The starting design was a 116-residue nanobody (VHH) modelled against a Bacillales phosphotransferase, possibly a single domain of it.

Target: MKKLDKQAFEFTIHKKSMAAKMNKIKQTFGVSEALWGRWQKWLADESMWPTHSSFIHGDLHPAHILVTPDGRVTGLLDWTEGEVADPATDFVIFYFLFGEEKLAEMIKLYEQAGGKTCPRMQEHIIELSSAYPIAVALFAERSGLEDYYAMARAGFGVDEHGNELSTD

Starting design: EVQLVESGGGLVQAGGSLRLFCAASGFTVSGYYMAWLRQAPGKRREWVALINPGGGKAYADSVKDRFTISRDNAKNTVSLQMNSLKPEDTAIYFCARWLAPGYTLWGQGTQVTVSS

Computed backbone of the complex, before any changes:
């Protein structure tokens, strides 16, 4: 069936696409040894990646489900500018804002609301967050904005020459 | 609940020094990309300094070797030591938590004026 094949194909493409992006970033920006090693370990662990057609679809966003007992998350519906908005990005931003424990709760609520999940989704999202600077770099290239180039380089742990940042 | 509050701005003569502070509440600064940006009248906001979660620091060319960004995890603050100030450093300085376009948390800013 074409629909099922597309879902499986998109998952495979996303991992291969991520690996290709990582290689390009290493060549064009540079990447710290620690981050590169983390990425290679993530890529090598097949069990961390969604299998057999997990297709993160944009129809159901975490922002529509975010609840405390009072059912509100201020400002999340406005959190995207339409350029990197997808469910995976929403989960990464949620993780950055609220931490690992809240991410686990959100994944459970997402699944209860009909969202598709995978066995190690939380671990995948946490590792995906380490690759978030790639999305920032792509935005910087499209926009030409030096602020975002600086943000991306800092995320890769390098300066404008590709050398590792000083911690002093 | 979640906010950044800058302080330490003021009027200073060229060649002088100032230290800016950014107090964060509602989140822990050590887990985020924290940055200082500035905006002079009639100019675009430009980044000045940043510190990543691992403690790596970067600076814009215009301030390199004169400004130092620091993070105090115990006080949950980020600071900017500004030395050898020049009139062109005159601007409103903003503390920011960088996440993504549209997801940057900004402080209200603190004015720095450098007189000749």
């Amino acid at each position: 069936m074409k629909k099922l094949d597309k879902q499986a194909f998109e998952f495979t493409i996303h991992k291969k696409s991520m690996a290709a992006k990582m290689n390009k970033i290493k060549q064009t920006f540079g990447v710290s040894e620690a981050l590169w090693g983390r990425w290679q370990k993530w890529l090598a662990d097949e069990s961390m990646w969604p299998t057999h057609s997990s297709f993160i679809h944009g129809d159901l966003h975490p922002a529509h489900i975010l609840v405390t007992p009072d059912g509100r998350v201020t400002g999340l519906l406005d959190w995207t500018e339409g350029e990197v908005a997808d469910p995976a990005t929403d989960f990464v931003i949620f993780y950055f804002l609220f931490g690992e424990e809240k991410l686990a709760e959100m994944i459970k609520l997402y699944e209860q609301a009909g969202g598709k999940t995978c066995p190690r989704m939380q671990e995948h999202i946490i590792e995906l967050s380490s690759a978030y600077p790639i999305a920032v770099a792509l935005f910087a290239e499209r926009s030409g904005l030096e602020d975002y180039y600086a943000m991306a380089r800092a995320g890769f742990g390098v300066d404008e020459h590709g050398n590792e940042l000083s911690t002093d | 609940e979640v906010q950044l509050v800058e302080s330490g701005g003021g009027l200073v003569q060229a060649g002088g020094s100032l230290r800016l502070f950014c107090a964060a509440s509602g989140f822990t600064v050590s887990g985020y990309y924290m940055a200082w940006l500035r905006q002079a009248p009639g100019k675009r906001r430009e980044w000045v300094a940043l510190i990543n979660p691992g403690g790596g620091k970067a600076y814009a060319d215009s301030v390199k070797d004169r400004f130092t960004i620091s993070r105090d995890n115990a006080k949950n603050t980020v600071s900017l030591q500004m030395n050898s100030l020049k009139p062109e450093d005159t601007a409103i300085y903003f503390c920011a938590r960088w996440l993504a376009p549209g997801y940057t948390l900004w402080g209200q800013g603190t004015q720095v004026t450098v007189s000749s």

All structures and effects on binding described here were computed, not measured. Numbering is sequential along each chain and follows no antibody scheme.

The binder's Y33, W47, L50 and W98 covered target residues between E146 and G155. Its CDR3 residues L99, A100, P101 and Y103 met a largely hydrophobic surface formed by target I93, F96, L97, Y132, F139 and Y148. Binder Y32 and N52 hydrogen-bonded to the backbones of target F96 and A154, respectively, while the backbones of binder W47 and K57 bonded to target D147 and S166. Binder D61 lay near the like-charged target E160. This design was the first reference, the running best on which edits were made.

## Trial 1: P101D, G102E

P101D with G102E scored far below the reference. Binder P101 had rested against target F139 and Y148, and G102 had grazed target W79. The variant could not be placed reliably, so no new contacts explained the drop.

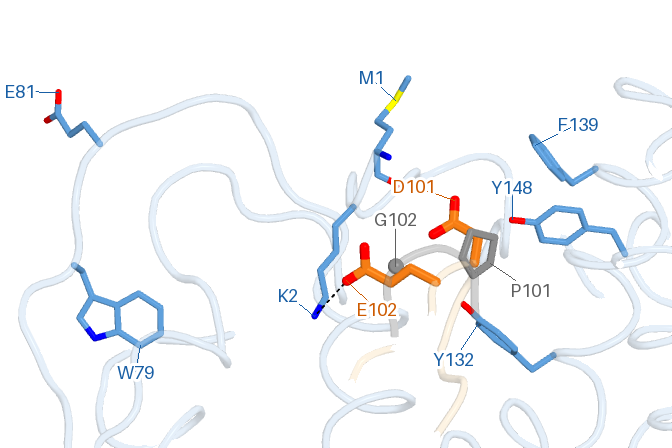
P101D and G102E near target W79, Y132, F139 and Y148, with old side chains gray, new ones orange and target residues blue. These views use one predicted model apiece and draw its polar contacts as dashes; the description keeps to bonds found in a majority of the models.

## Trial 2: V29I, Y33N, G102K

Together, V29I, Y33N and G102K were predicted to be very damaging. Binder V29 had made no steady contact and G102 very little, whereas Y33 had covered target A154 and G155. Losing that ring may have mattered, but no dependable pose emerged to show it.

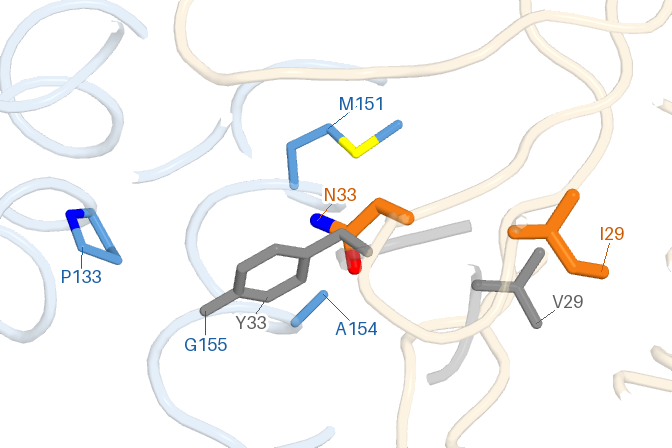
Y33N and V29I with target P133, M151, A154 and G155.

## Trial 3: A58L, A100L

With A58L and A100L, the modelled interaction got much stronger. Binder A58 had only brushed target L165, while leucine lay against A150, D159 and L165. Binder L100 kept target Y132 and added V136 and F139. The longer nonpolar side chains probably filled space that alanine had left open, though their contributions were not separated. Binder K64 also gained a salt bridge to target E160, while L50 lost target A150 and L99 lost target L97. Both edits entered the reference.

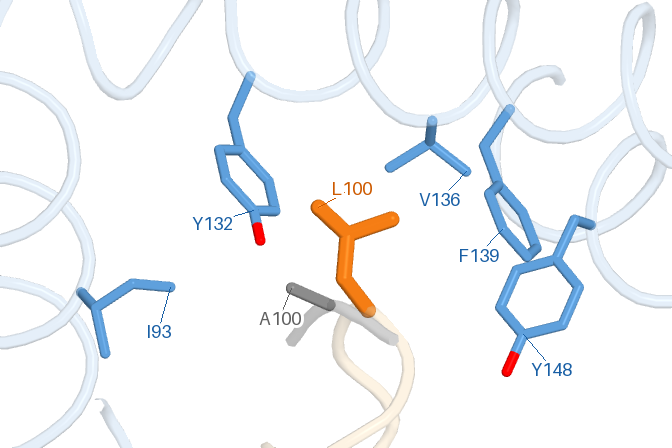
A100L among target I93, Y132, V136, F139 and Y148.

## Trial 4: L58H, G102E, Y103H

The L58H, G102E and Y103H variant underperformed badly in silico. Binder H58 kept target L165 but exchanged A150 and D159 for A154, and E102 made no steady contact. In the reference, binder Y103 had leaned on target W79 and I93 and bonded to the W79 backbone; histidine only skimmed L76 and I93. The binder's K57 backbone bond and K64 salt bridge also disappeared. Histidine may have been too polar at either site.

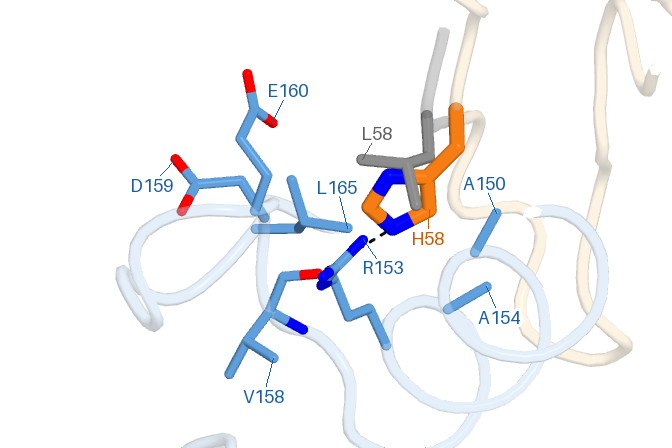
L58H beside target A150, A154, D159 and L165.

## Trial 5: Y33D, G55S, Y103I

Y33D, G55S and Y103I made the modelled interaction much weaker. The edits removed two binder tyrosines that had met target G155, W79 and I93, and added a side chain near target S166 and T167. Lost aromatic surface was a plausible cause, although the variant's placement was uncertain.

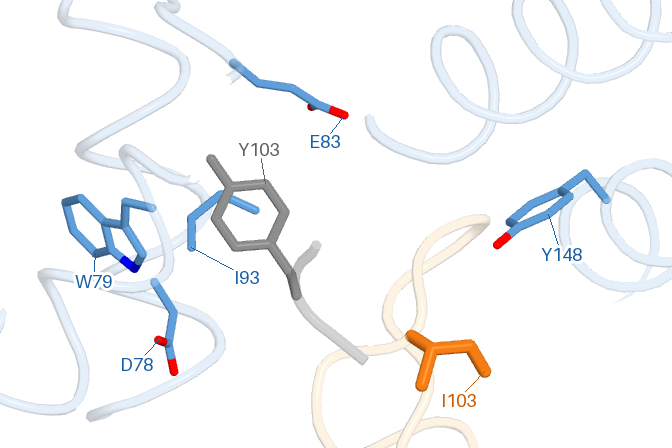
Y103I near target W79 and I93, with the variant laid onto the reference pose.

## Trial 6: L50A, I51P, L99F

The combination of L50A, I51P and L99F scored far below the reference. Binder L50 had contacted target M151 and A154, and L99 had contacted target F96. Binder I51 had no steady partner, but proline there could have distorted the strand leading into CDR2. Without a trustworthy pose, the cause remained open.

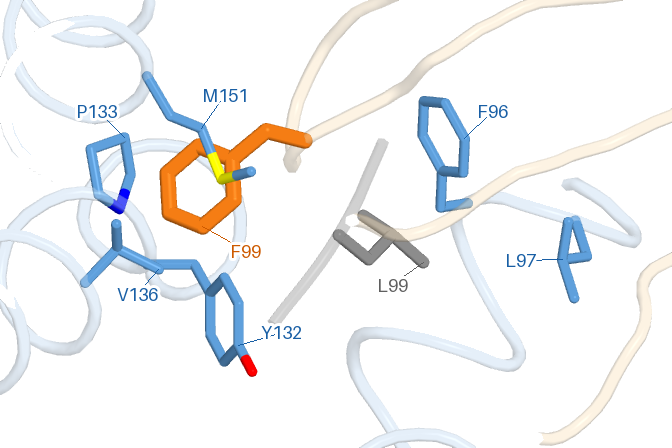
L99F with target F96, L97, Y132 and M151.

## Trial 7: G54N, G102P

G54N and G102P were predicted to be tolerated, scoring about level with the reference. Binder N54, like glycine, only grazed target T167, while P102 settled against target W79. Binder L58 traded target A150 for R153 and A154, and L100 added target A135, but K57 lost its backbone bond to target S166. Gains and losses may have cancelled, and neither edit was kept.

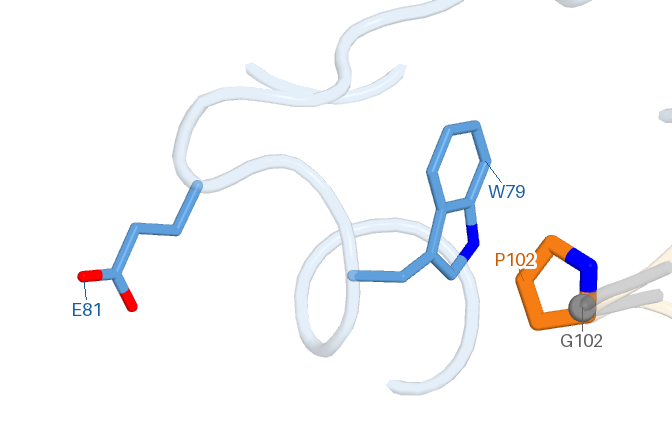
G102P beside target W79 and E81.

## Trial 8: L50S, L100I, G102L

After L50S, L100I and G102L, the modelled interaction got far weaker. In a shifted pose, binder S50 lost target M151 and scarcely reached A154, and I100 kept target Y132 and V136 but lost F139. Binder Y32, W98 and P101 also shed contacts. L102 reached target M1 and W79, which apparently did not offset the thinner hydrophobic coverage elsewhere.

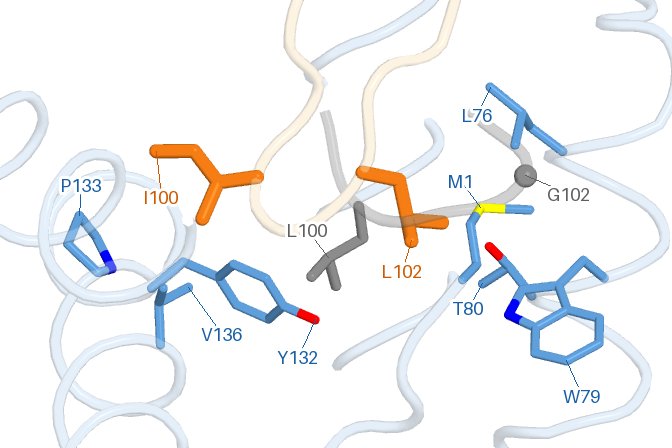
L100I and G102L near target M1, W79, Y132 and V136, with the old binder laid onto the new pose.

## Trial 9: L58I, L100V, Y103W

L58I, L100V and Y103W were jointly predicted to be strongly damaging. Binder I58 exchanged target A150 and D159 for R153 and A154, V100 retained only target Y132, and W103 only target I93. Binder K57 lost its backbone bond. Valine's shorter reach and the missing tyrosine hydroxyl may both have contributed.

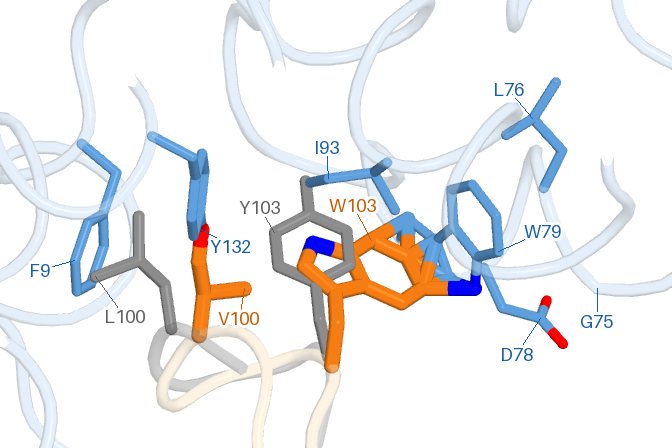
Y103W and L100V with target W79, I93 and Y132.

## Trial 10: N52Q, G54Q, Y103W

The N52Q, G54Q and Y103W variant scored far below the reference. Binder Q52 preserved the bond to the target A154 backbone and added L165, while Q54 remained marginal at target T167. Binder W103 again lost target W79, and the pose shifted, with L100 trading target V136 for I93. Tryptophan's bulk was a possible cause, but was not tested alone.

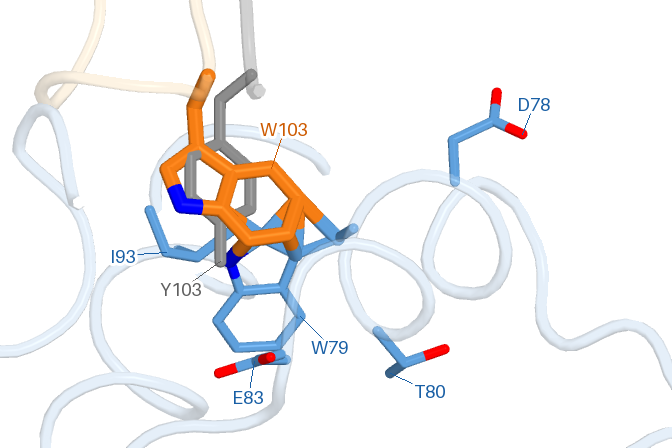
Y103W near target D78, W79 and I93.

## Trial 11: G56W, W98R

G56W with W98R greatly underperformed the reference in silico. The binder adopted a different pose: G56 had skirted target L165 to T167, whereas W56 met target P62, A63, D90, F94 and M106. Binder W98 had covered target D147 and M151, but R98 lay against target I93. Added bulk in CDR2 or the lost CDR3 ring may have disfavored the original arrangement.

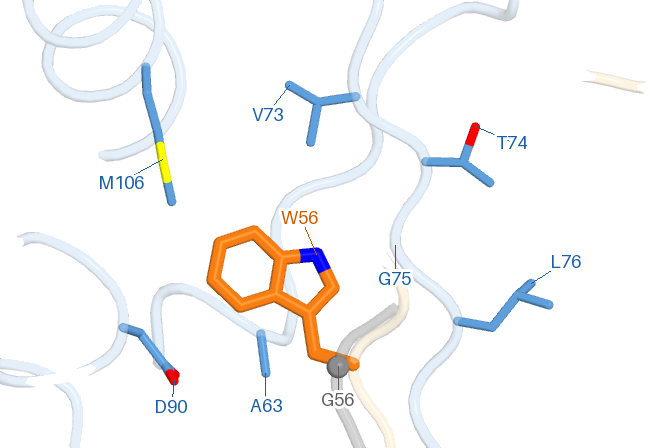
G56W near target A63, D90 and M106, with the old binder laid onto the new pose.

## Trial 12: Y32F, G55S, L58F

Combining Y32F, G55S and L58F was predicted to be severely damaging. Phenylalanine at binder position 32 lacked the hydroxyl for bonding to the target F96 backbone, and at 58 it may have crowded target A150, D159 and L165. The pose was too uncertain to confirm either explanation.

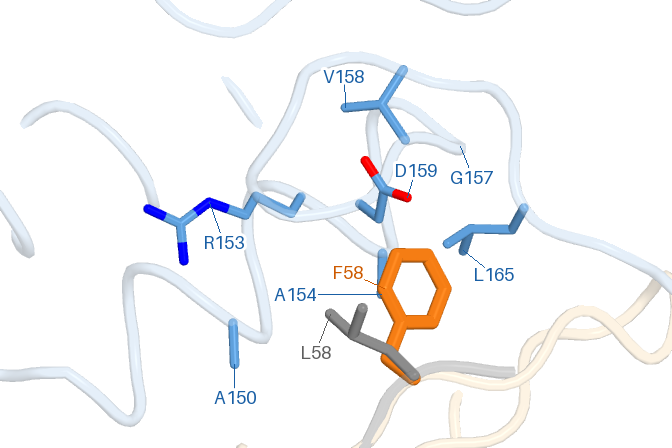
L58F near target A150, D159 and L165, with the variant laid onto the reference pose.

## Trial 13: L58E, P101D, G102K

L58E, P101D and G102K left the modelled interaction much weaker. No reliable pose was found. Binder L58 had lain against target D159, so glutamate there might have been repelled, but this could not be separated from the charges added to CDR3.

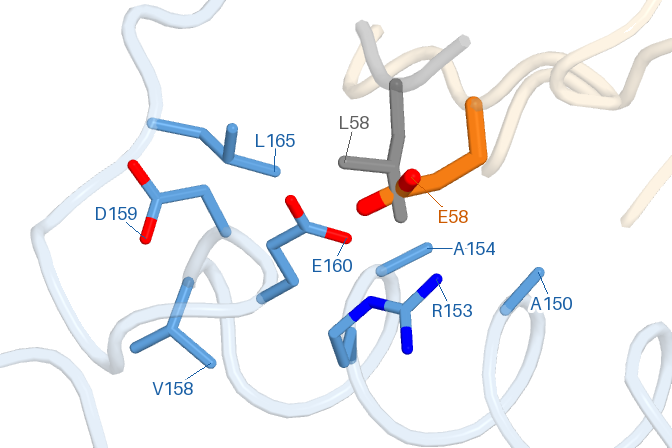
L58E with target R153, D159, E160 and L165.

## Trial 14: L50M, G56L, P101D

With L50M, G56L and P101D, the design scored far below the reference. The edits altered binder residues facing target M151 and A154, the L165 to T167 loop, and F139 and Y148, respectively. As in trial 11, position 56 may have lacked room for a large side chain, though no well-defined complex supported this.

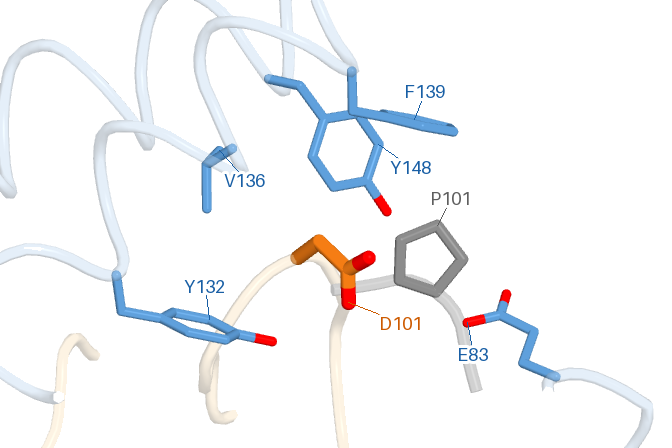
P101D near target Y132, F139 and Y148, with the variant laid onto the reference pose.

## Trial 15: G54D, P101D, G102E

The G54D, P101D and G102E variant outperformed the reference in silico. In a shifted pose, binder D54 lay against target T167, which glycine had only grazed, and formed a backbone-to-backbone hydrogen bond with target D168. Binder D101 gave up proline's contact with target F139 but hydrogen-bonded to target Y132 and, through its backbone, Y148. E102 just brushed target Y148.

Elsewhere, binder Y33 gained a bond to the target G155 backbone, and W47 and L50 picked up target E146 and A150, while binder Y32, W47 and K57 lost hydrogen bonds. The same CDR3 pair had scored poorly in trial 1, so its effect seemed to depend on G54D, the leucines from trial 3, or both. All three edits were carried forward.

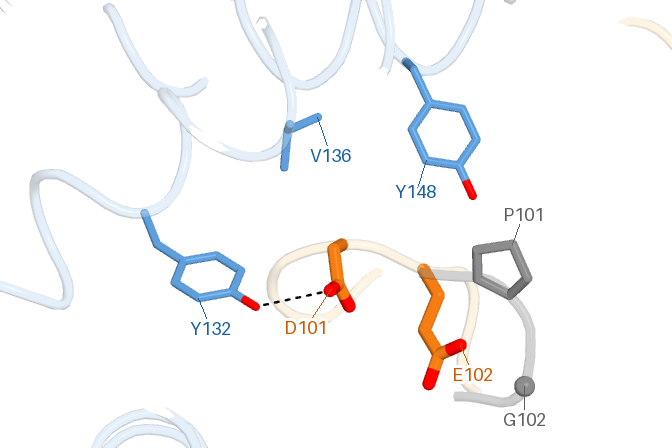
P101D and G102E near target Y132, V136 and Y148, with the old binder laid onto the new pose.

## Trial 16: G31S, P53T, D54R

G31S, P53T and D54R were predicted to be advantageous and were kept. Binder positions 31 and 53 had no steady target contact before or after. R54 retained aspartate's contacts with target T167 and D168, and binder Y33 lost its bond to target G155. The contacts therefore did not explain the gain, though a positive charge may have suited the neighborhood of acidic target D168.

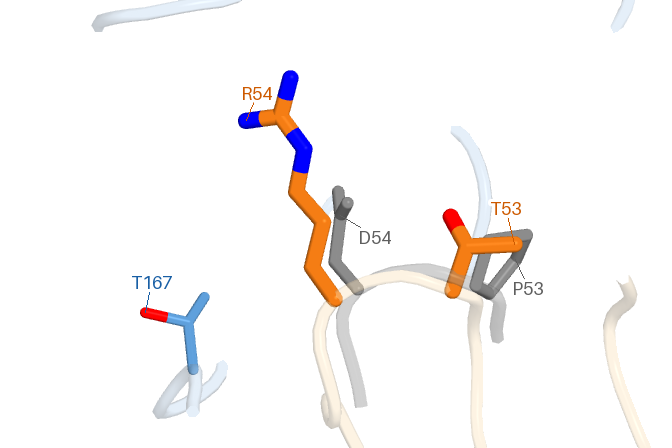
D54R and P53T beside target T167.

## The resulting design

The trial 16 variant was the best overall and scored far above the start, with a confidently predicted interface. It carried G31S, P53T, G54R, A58L, A100L, P101D and G102E.

Final design: EVQLVESGGGLVQAGGSLRLFCAASGFTVSSYYMAWLRQAPGKRREWVALINTRGGKLYADSVKDRFTISRDNAKNTVSLQMNSLKPEDTAIYFCARWLLDEYTLWGQGTQVTVSS

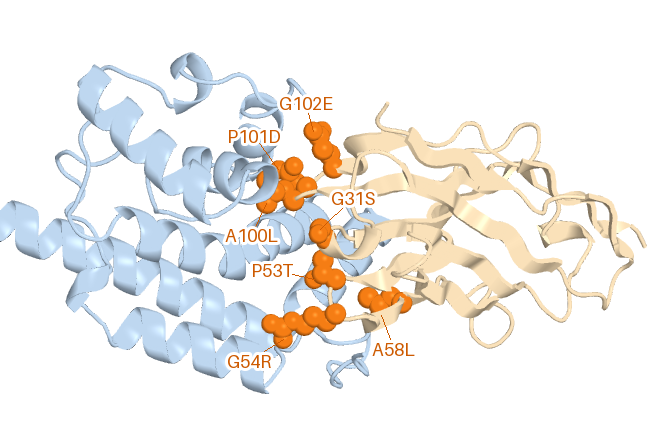
The final complex, with the target pale blue, the binder pale orange and side chains that differ from the start as orange spheres.

## What the predictions favored

The predictions favored nonpolar coverage of two helical target surfaces. Binder aromatics Y33, W47, W98 and Y103, with L50 and L58, covered the target's E146 to G155 stretch. Binder L99 and L100 met target V92, I93, F96, L97 and Y132. Leucines at 58 and 100, introduced together, gave the only large single-step gain.

Polar groups were favored where they had partners. Binder N52 bonded to the target A154 backbone, D101 to target Y132 and Y148, Y103 to target D147, and the R54 backbone to target D168. The basic binder residues K64, R71 and R97 formed salt bridges with target E160, D168 and D70, respectively.

The predictions disfavored combinations that replaced binder Y33, L50, W98 or Y103, exchanged the leucines at 58 or 100 even for isoleucine, or put bulk at G56. These cautions came from grouped edits, and D101 with E102 showed that the same side chains could fare very differently in another background.